# Design review: a minibinder for an Azonexaceae single-stranded DNA-binding protein

This site on a single-stranded DNA-binding protein from Azonexaceae posed a mixed chemical problem. Its strands and loops placed flexible lysines and arginines beside acidic and exposed aromatic side chains, so a binder had to cover nonpolar surface without stranding charges away from water.

Target sequence: MLKVSVETEVIDLKTGISAKTGKPYNIREQEAWMYGYGRDGQPQKHPQKIKLTLDDEQEKGYPVGQYILDPASIYVDRFGQVAIRARLRVPAAAVPAQPKAA

Starting binder, 76 residues: GRIRYVRAFRDDRLGLIEIYDLETDDLIDVLDDEDVILYLKNGYVYIEVKDDDDGDLYAVEPRYFNVNVKNLYDEQ

Computed backbone of the complex, before any changes:
């Protein structure tokens, strides 16, 4: 489980016109801090800065808060290889298990 | 055309490739996936605009690109 802290709602805009195609582009990025693991599998004591590229479907960036890296960030590409595209998810609330067989 | 050596990043969800200057890491271009051809040649991944026969090319060392070069065809 990779914890990610969002400390600012500032969105960095990468906008312009492609020099080669003449097409406009608009990329939205948000800074966040990820608590990773070392090569030995041990959690790192300090978070590292990451840049999140927002999806077009996201009307807004992530509010300030505590998140986890969405498991959907890790996917299998068309060539059968593991690929990563970082997305955040609000951690599952501590929802009590709904007993139905016990 | 001329070859500009760059760093690049492909965003599969947005369907685009971001082109960065090697020395400054400034964003210098953004290209839609559908407008370009990627191919491996002489150890570089070339990023070429489909309809630009005489245009300049971007070339990126595989270590500076997030596209697995084994998924590209060599243009030999």
């Amino acid at each position: 489980m990779l914890k990610v802290s969002v400390e600012t709602e500032v969105i960095d805009l990468k906008t312009g016109i492609s020099a080669k195609t003449g097409k406009p582009y608009n990329i939205r990025e948000q800074e966040a801090w990820m608590y990773g693991y070392g090569r030995d599998g041990q959690p790192q004591k300090h978070p590292q800065k990451i840049k999140l590229t927002l999806d077009d479907e996201q009307e807004k960036g992530y509010p300030v808060g505590q998140y986890i890296l969405d498991p959907a960030s890790i996917y299998v590409d068309r060539f059968g290889q593991v690929a990563i595209r970082a997305r955040l998810r609000v951690p599952a609330a501590a929802v009590p298990a709904q007993p139905k067989a016990a | 055309g001329r070859i500009r050596y760059v760093r690049a990043f492909r965003d599969d969800r947005l369907g685009l490739i971001e082109i960065y200057d090697l020395e400054t890491d400034d964003l210098i271009d953004v290209l839609d996936d559908e407008d370009v051809i990627l191919y491996l040649k002489n150890g570089y991944v070339y990023i070429e605009v489909k309809d630009d026969d005489d245009g300049d090319l971007y070339a990126v060392e595989p270590r500076y690109f997030n596209v697995n070069v084994k998924n590209l065809y060599d243009e030999q």

All structures and binding changes here were computed, not measured. Each step mutated the parent, meaning the best design up to that point. Mutations were always in the binder, and target residues are marked as such.

## Step 1: Asp29Ser

Asp29, on strand 4, hydrogen-bonded to target Ser18 and the backbone of target Ala19. Serine was predicted to be strongly deleterious, and the parent was kept. No reliable binding pose emerged, perhaps because a short, neutral hydroxyl could not replace the carboxylate as an acceptor.

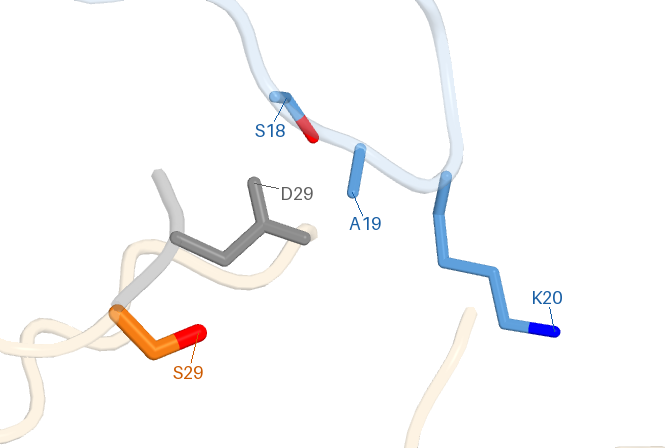
Asp29Ser beside target Ser18, Ala19 and Lys20, with the old side chain gray, the new one orange and target residues blue. Dashes in these pictures mark polar contacts in a single prediction; the discussion ignores those that don't recur across predictions.

## Step 2: Asp12Glu/Arg13Lys/Glu18Asp/Leu57Trp

In one loop, Asp12 hydrogen-bonded to target Tyr75 and Arg13 paired with target Asp55 and Glu57. On the strands, Glu18 formed a salt bridge with target Lys14 and Leu57 grazed target Lys20.

By the model, the variant was less likely to bind, and it was dropped. Glu12 kept its hydrogen bond but approached the like charge of target Asp77, while Lys13 and Asp18 made no salt bridges and Trp57 added no packing. Poorer charge pairing probably contributed.

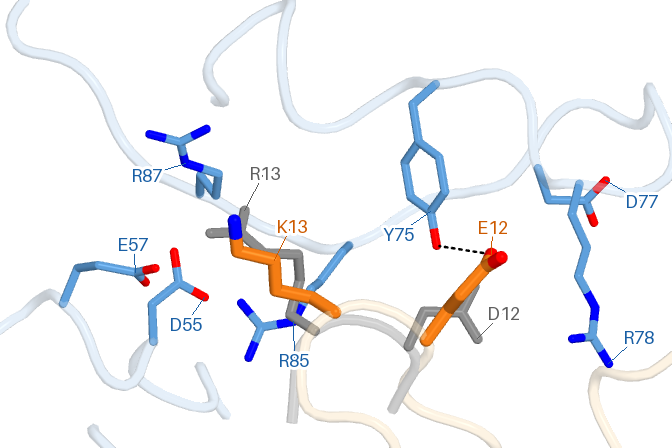
Arg13Lys/Asp12Glu with target Asp55, Glu57, Tyr75, Asp77 and Arg85.

## Step 3: Asp12Glu/Leu31Ile/Asp35Val/Asn71Leu

Among the loop residues, Asp12 bonded to target Tyr75, Asp35 paired with target Lys23 and Asn71 rested on target Phe79. Leu31, on strand 4, brushed target Lys20. The set was predicted to be highly deleterious and was discarded. It could not be placed confidently, so the removal of Asp35's charge was only one possible cause.

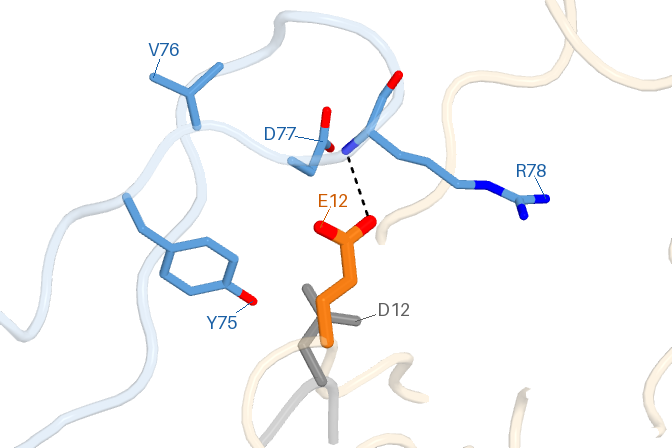
Asp12Glu near target Tyr75, Asp77 and Arg78.

## Step 4: Asp11Gln/Leu14Val/Leu27Phe/Asp32Glu

Strand residues Asp11 and Asp32 formed salt bridges with target Arg85 and Lys23, respectively. In the loops, Leu14 skimmed the area around target Thr53 and Leu27 lay against target Lys14. The model rated binding far less likely, and the parent stayed. No dependable pose was found, though neutralizing Asp11 may have cost a useful ion pair.

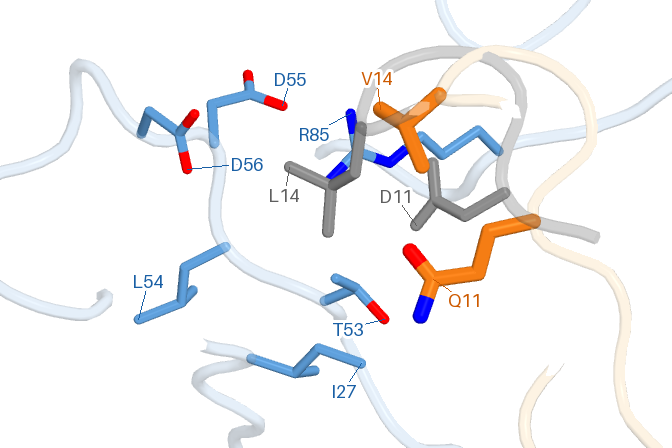
Asp11Gln/Leu14Val with target Thr53, Asp56 and Arg85.

## Step 5: Arg10Phe

Arg10, on strand 2, had no stable contact with the target. Phenylalanine was predicted to be beneficial, and this variant became the parent.

Phe10 packed against target Arg78 and Phe79. Nearby, Asp12 exchanged its hydrogen bond to target Tyr75 for one from its backbone to target Arg78. The ring probably helped by covering both an exposed aromatic group and an arginine's side chain, while removing a positive charge near a basic loop.

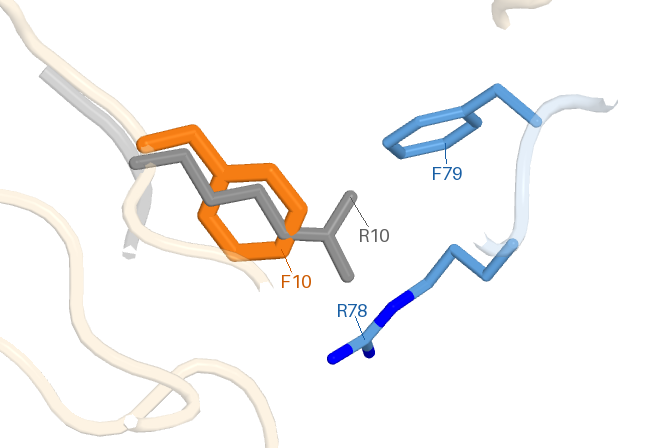
Arg10Phe beside target Arg78 and Phe79.

## Step 6: Phe10Met/Gly15Trp/Asp29Trp/Asp33Tyr

Target Arg78 was packed against Phe10, lightly touched by Gly15 on strand 3 and paired with loop residue Asp33. Asp29 bonded to target Ser18 and the adjoining backbone. Predicted binding became much less likely, and the set was rejected. With no credible pose, crowding by bulky rings and the loss of two acids remained conjectures.

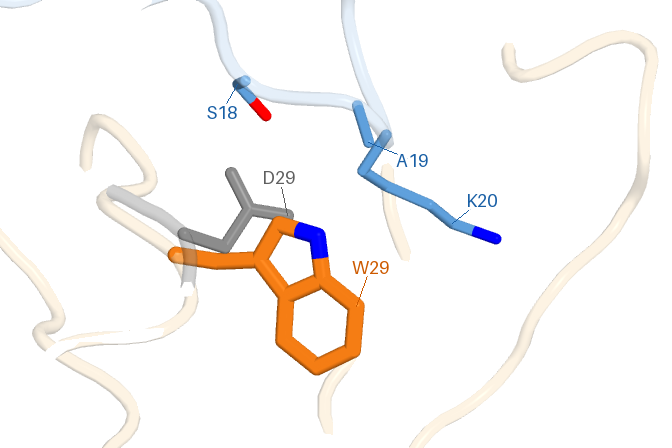
Asp29Trp with target Ser18, Ala19 and Lys20.

## Step 7: Val30Asn/Asp32Trp/Asp56Gln

On strand 4, Val30 covered target Tyr25 and Ile27, and Asp32 paired with target Lys23. The loop backbone at binder Asp56 bonded to target Lys20. The combination was predicted to be severely deleterious and was not kept. Its placement was uncertain; a polar amide on a hydrophobic patch and a missing salt bridge were both plausible causes.

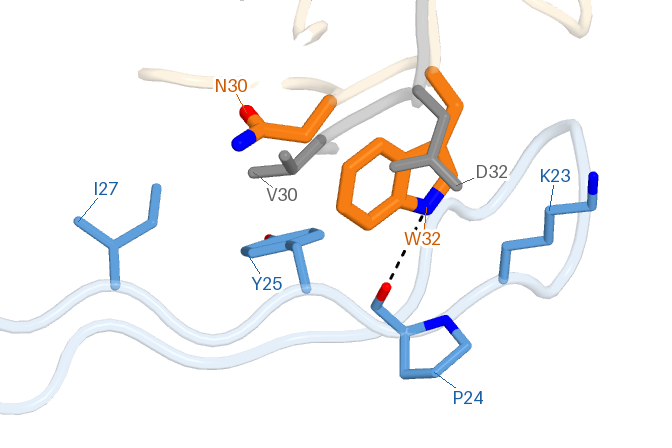
Val30Asn/Asp32Trp near target Lys23, Tyr25 and Ile27.

## Step 8: Leu14Arg/Asn68Tyr/Lys70Phe

Of these loop residues, Leu14 grazed target Asp56, Asn68 bonded through its backbone to target Gln81, and Lys70 had no steady partner. The model judged the variant less likely to bind, so the parent remained.

Arg14 formed a salt bridge with target Asp56, but neither new ring found lasting contact. The binder shifted and Asp12 lost its backbone bond to target Arg78, which may have outweighed the new pairing.

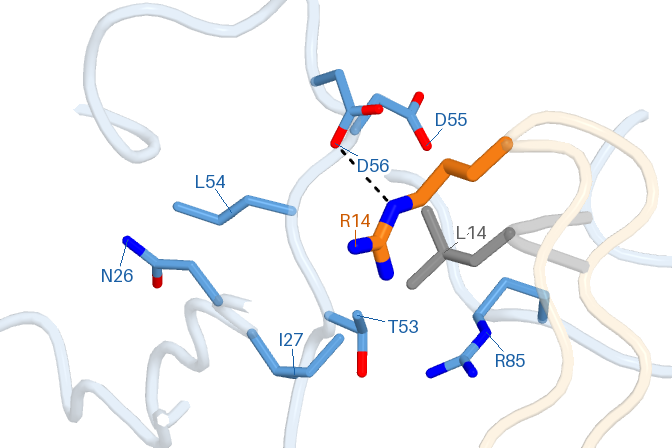
Leu14Arg with target Asp55, Asp56 and Arg85.

## Step 9: Leu16Phe/Asp29Gln/Leu31Gln

Leu16, on strand 3, sat against target Ile27, while Asp29 and Leu31 held the target segment from Ser18 to Lys20. A strongly deleterious effect was predicted, and the mutations were dropped. As with the earlier replacements of Asp29, no trustworthy pose emerged, suggesting a need for its carboxylate.

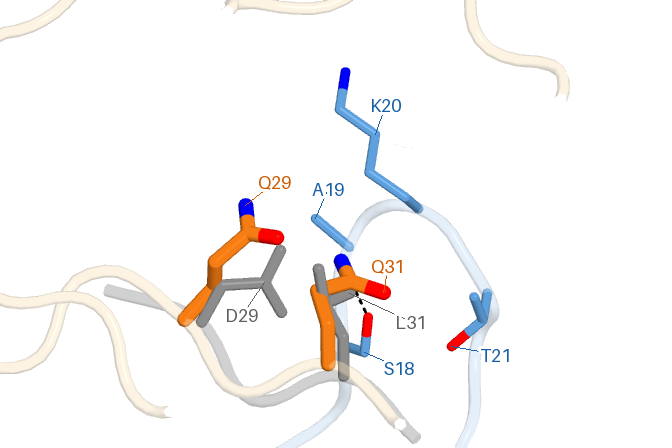
Asp29Gln/Leu31Gln beside target Ser18, Lys20 and Thr21.

## Step 10: Tyr58Ile/Asn68Leu/Lys70Glu/Glu75Ile

Tyr58, on strand 7, leaned on target Lys20. In the C-terminal loop, Asn68's backbone bonded to target Gln81, while Lys70 and Glu75 lacked stable contacts. The variant was more likely to bind, by the model, and all four mutations were carried forward.

Ile58 preserved the lysine contact, and Leu68 added packing against target Gln81 while keeping the backbone bond. Glu70 and Ile75 remained unengaged. The added packing may have helped, though no single mutation could be credited.

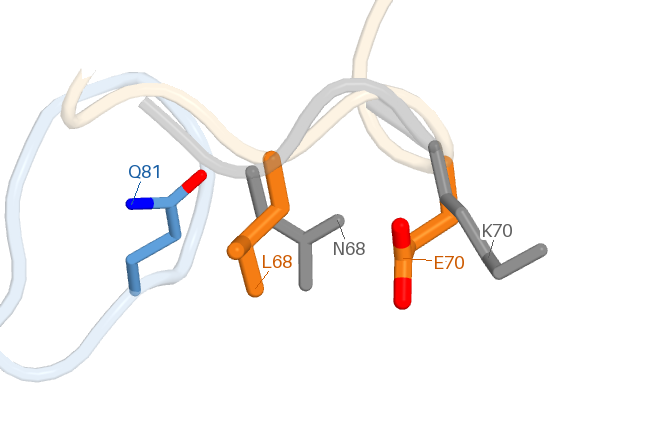
Asn68Leu/Lys70Glu with target Gln81.

## Step 11: Leu16Arg/Leu31Phe/Leu68Asn

These leucines packed against target Ile27, Lys20 and Gln81, respectively. Replacing them was predicted to be deleterious, and the parent was retained.

Arg16 gained a salt bridge with target Asp56 and Phe31 reached target Thr21, but Asn68 kept only its backbone bond. Lost packing there, or the cost of placing a charge beside target Ile27, could have offset the gains.

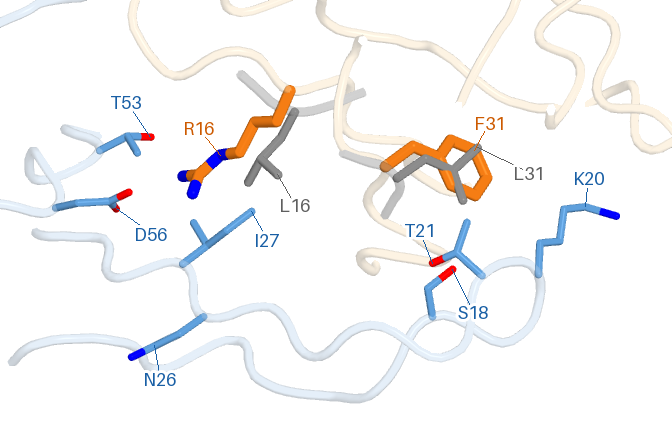
Leu31Phe/Leu16Arg with target Lys20, Thr21, Ile27 and Asp56.

## Step 12: Asp11Thr/Leu14Trp/Val67Ile

Asp11 paired with target Arg85, while loop residues Leu14 and Val67 touched target Ile27 and Phe79, respectively. The model found this variant far less likely to bind, and it was set aside.

Thr11 hydrogen-bonded to target Arg85, Trp14 lay against target Asp55 and Arg85, and Ile67 kept its partner. The lost salt bridge and the bulk at position 14 were likely liabilities.

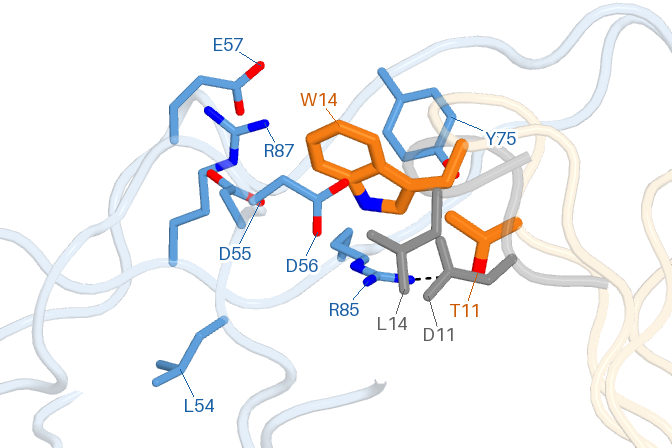
Leu14Trp/Asp11Thr near target Asp55 and Arg85.

## Step 13: Asn42Asp/Asp53Glu/Asp74Asn

None of these three loop residues contacted the target consistently. Together the mutations were predicted to be beneficial, giving a new parent.

Asn74 hydrogen-bonded to the backbone of target Phe79, and binder Gln76 gained packing and a backbone-to-backbone bond with target Arg78. Asp42 and Glu53 found no partners. An amide can donate a hydrogen bond where a carboxylate cannot, so Asn74 plausibly secured the tail, although it was not tested alone.

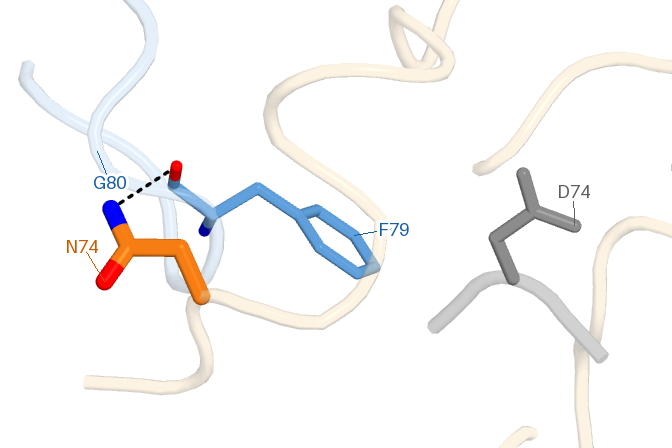
Asp74Asn beside target Phe79 and Gly80, with the old binder laid onto the new pose.

## Step 14: Asp29Glu/Asp33Arg/Glu34Arg/Ile58Lys

Asp29 bonded to target Ser18, Asp33 paired with target Arg78, Ile58 rested on target Lys20, and Glu34 had no steady contact. Binding was computed to be far less likely, and the parent stood. The model could not settle on a pose. The new positive charges may have been repelled by the basic site, and glutamate may have been too long at position 29.

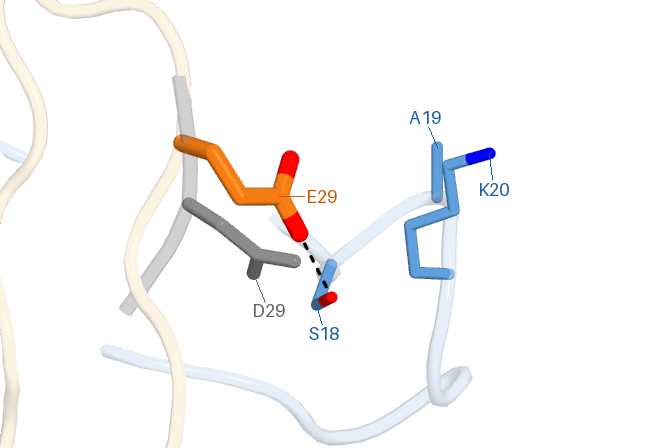
Asp29Glu with target Ser18, Ala19 and Lys20.

## Step 15: Asn66Leu/Asn71Val/Leu72Trp/Ile75Gln

In the tail, Asn71 and the Asn66 backbone bonded to target Gln81, while target Phe79 met Ile75 and, faintly, Leu72. The set was predicted to be strongly deleterious and was discarded.

Leu66 and Val71 lost contact, Trp72 touched target Leu2, and Gln75 lay loosely near target Tyr37. The tail appeared to have left its site, and Asp12 also let go of target Asp77 and Arg78.

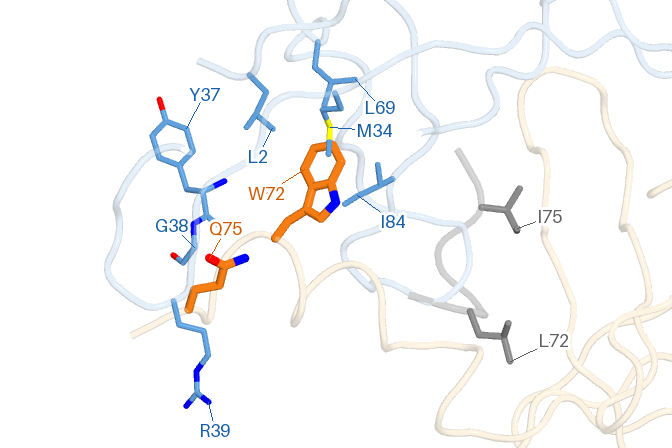
Leu72Trp/Ile75Gln near target Leu2, Tyr37 and Arg39, with the old binder laid onto the new pose.

## Step 16: Leu38Thr

Leu38, on strand 5, made only glancing contact with target Phe79. Threonine left the design much less likely to bind, by the model, and was not adopted.

Thr38 still hardly met the target, but the pose moved, and Phe10 and Asp12 lost contacts with target Arg78. Leucine may have supported the shape of the binding face in a way that a smaller, polar residue could not.

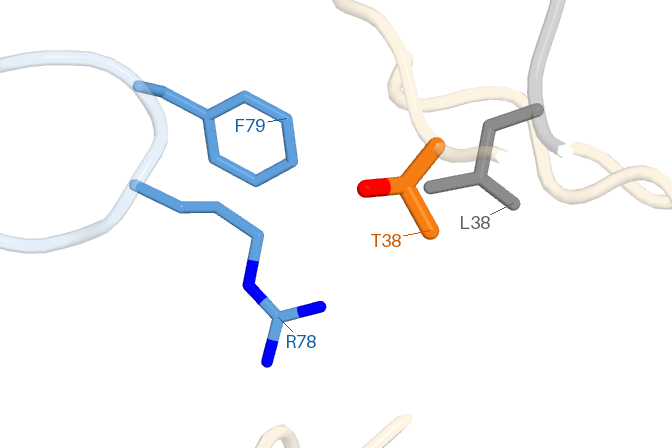
Leu38Thr with target Arg78 and Phe79.

## Step 17: Glu34Asp/Asp56Thr/Asn71Glu/Asn74Asp

Asn71 bonded to target Gln81, Asn74 to the backbone of target Phe79, and the backbone of binder Asp56 to target Lys20. Glu34 was unengaged. The prediction was sharply deleterious, leaving the parent in place.

Thr56 kept its bond and Asp34 stayed free, but Glu71 only packed and Asp74 lost contact. Exchanging hydrogen-bond donors for acids probably loosened the tail.

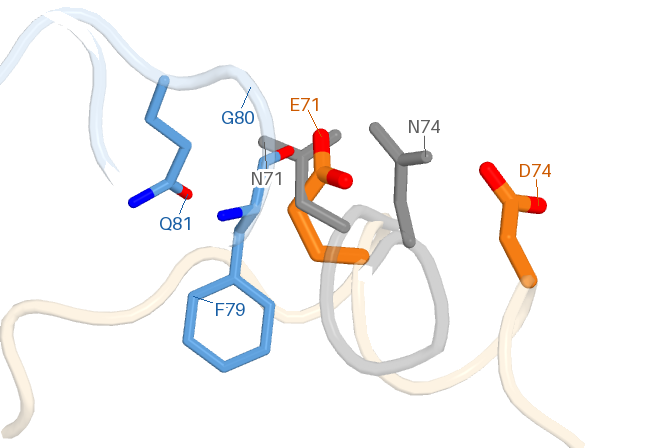
Asn71Glu/Asn74Asp beside target Phe79, Gly80 and Gln81.

## Step 18: Leu38Trp

The parent's Leu38 lay at the fringe of target Phe79. Tryptophan was predicted to be highly deleterious and was rejected.

Trp38 did pack against that ring, but Asp33 lost its packing and Gln76 its backbone bond with target Arg78. Since threonine had also fared badly, the position seemed to need a side chain of about leucine's size.

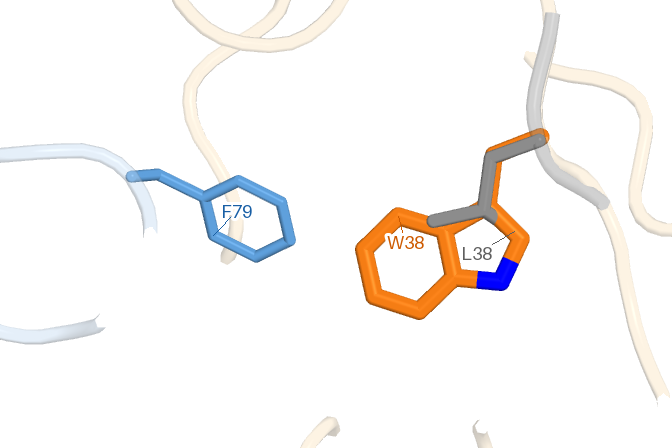
Leu38Trp with target Phe79.

## Step 19: Leu14Pro/Leu16Phe/Asn71Ile

Leu14 skimmed the target from Thr53 to Asp56, Leu16 covered target Ile27, and Asn71 bonded to target Gln81. The model made binding far less likely, and the variant was dropped.

Phe16 extended to target Thr53, but Pro14 and Ile71 had no stable contacts, and the shifted pose separated Phe10 from target Phe79. A loop constrained by proline, added bulk or the missing amide could each have contributed.

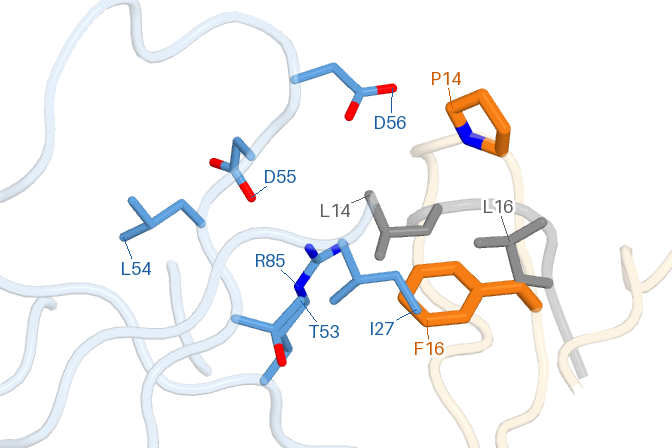
Leu14Pro/Leu16Phe near target Ile27, Thr53 and Asp56.

## What this target wants from a binder

The best design came from step 13 and carried Arg10Phe/Asn42Asp/Asp53Glu/Tyr58Ile/Asn68Leu/Lys70Glu/Asp74Asn/Glu75Ile. By the model, it was far more likely to bind than the start, with a confidently predicted interface.

Final sequence: GRIRYVRAFFDDRLGLIEIYDLETDDLIDVLDDEDVILYLKDGYVYIEVKDDEDGDLIAVEPRYFNVLVENLYNIQ

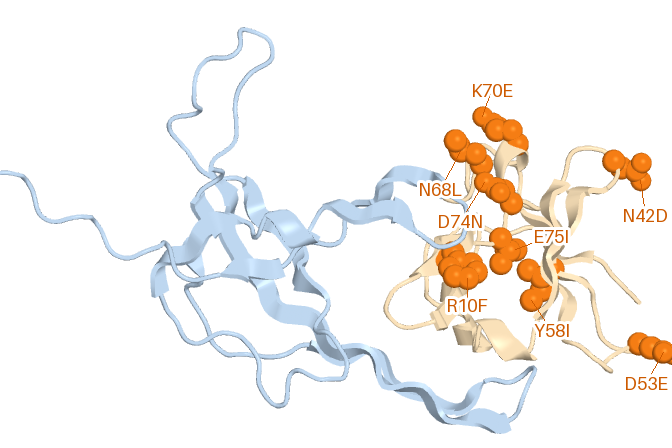
The whole final complex, with the target pale blue, the binder pale orange and side chains that differ from the start as orange spheres.

The predictions favored an acidic face matched to the target's basic residues: Asp11 with target Arg85, Glu18 with target Lys14, Asp32 and Asp35 with target Lys23, and Asp12 and Asp33 with target Arg78. The clearest preference was for Asp29, which hydrogen-bonded to target Ser18 and the nearby backbone. Every variant that replaced it lacked a reliable pose, including the one with serine alone.

They also favored nonpolar packing among those charges, with an aromatic ring at position 10 against target Arg78 and Phe79, Leu16 and Val30 over target Ile27, and leucine at position 38. In the tail, the preferred arrangement placed Leu68 and Asn71 at target Gln81, and Asn74 and Ile75 at target Phe79. Only positions 10, 29 and 38 were tested singly, so the other preferences were less certain.

The predictions argued against removing or reversing interface acids, replacing the tail's asparagines at 66, 71 and 74, and putting threonine or tryptophan at position 38. New salt bridges and larger rings were no guarantee of better predicted binding, particularly when contacts around target Arg78 and Phe79 were lost in exchange.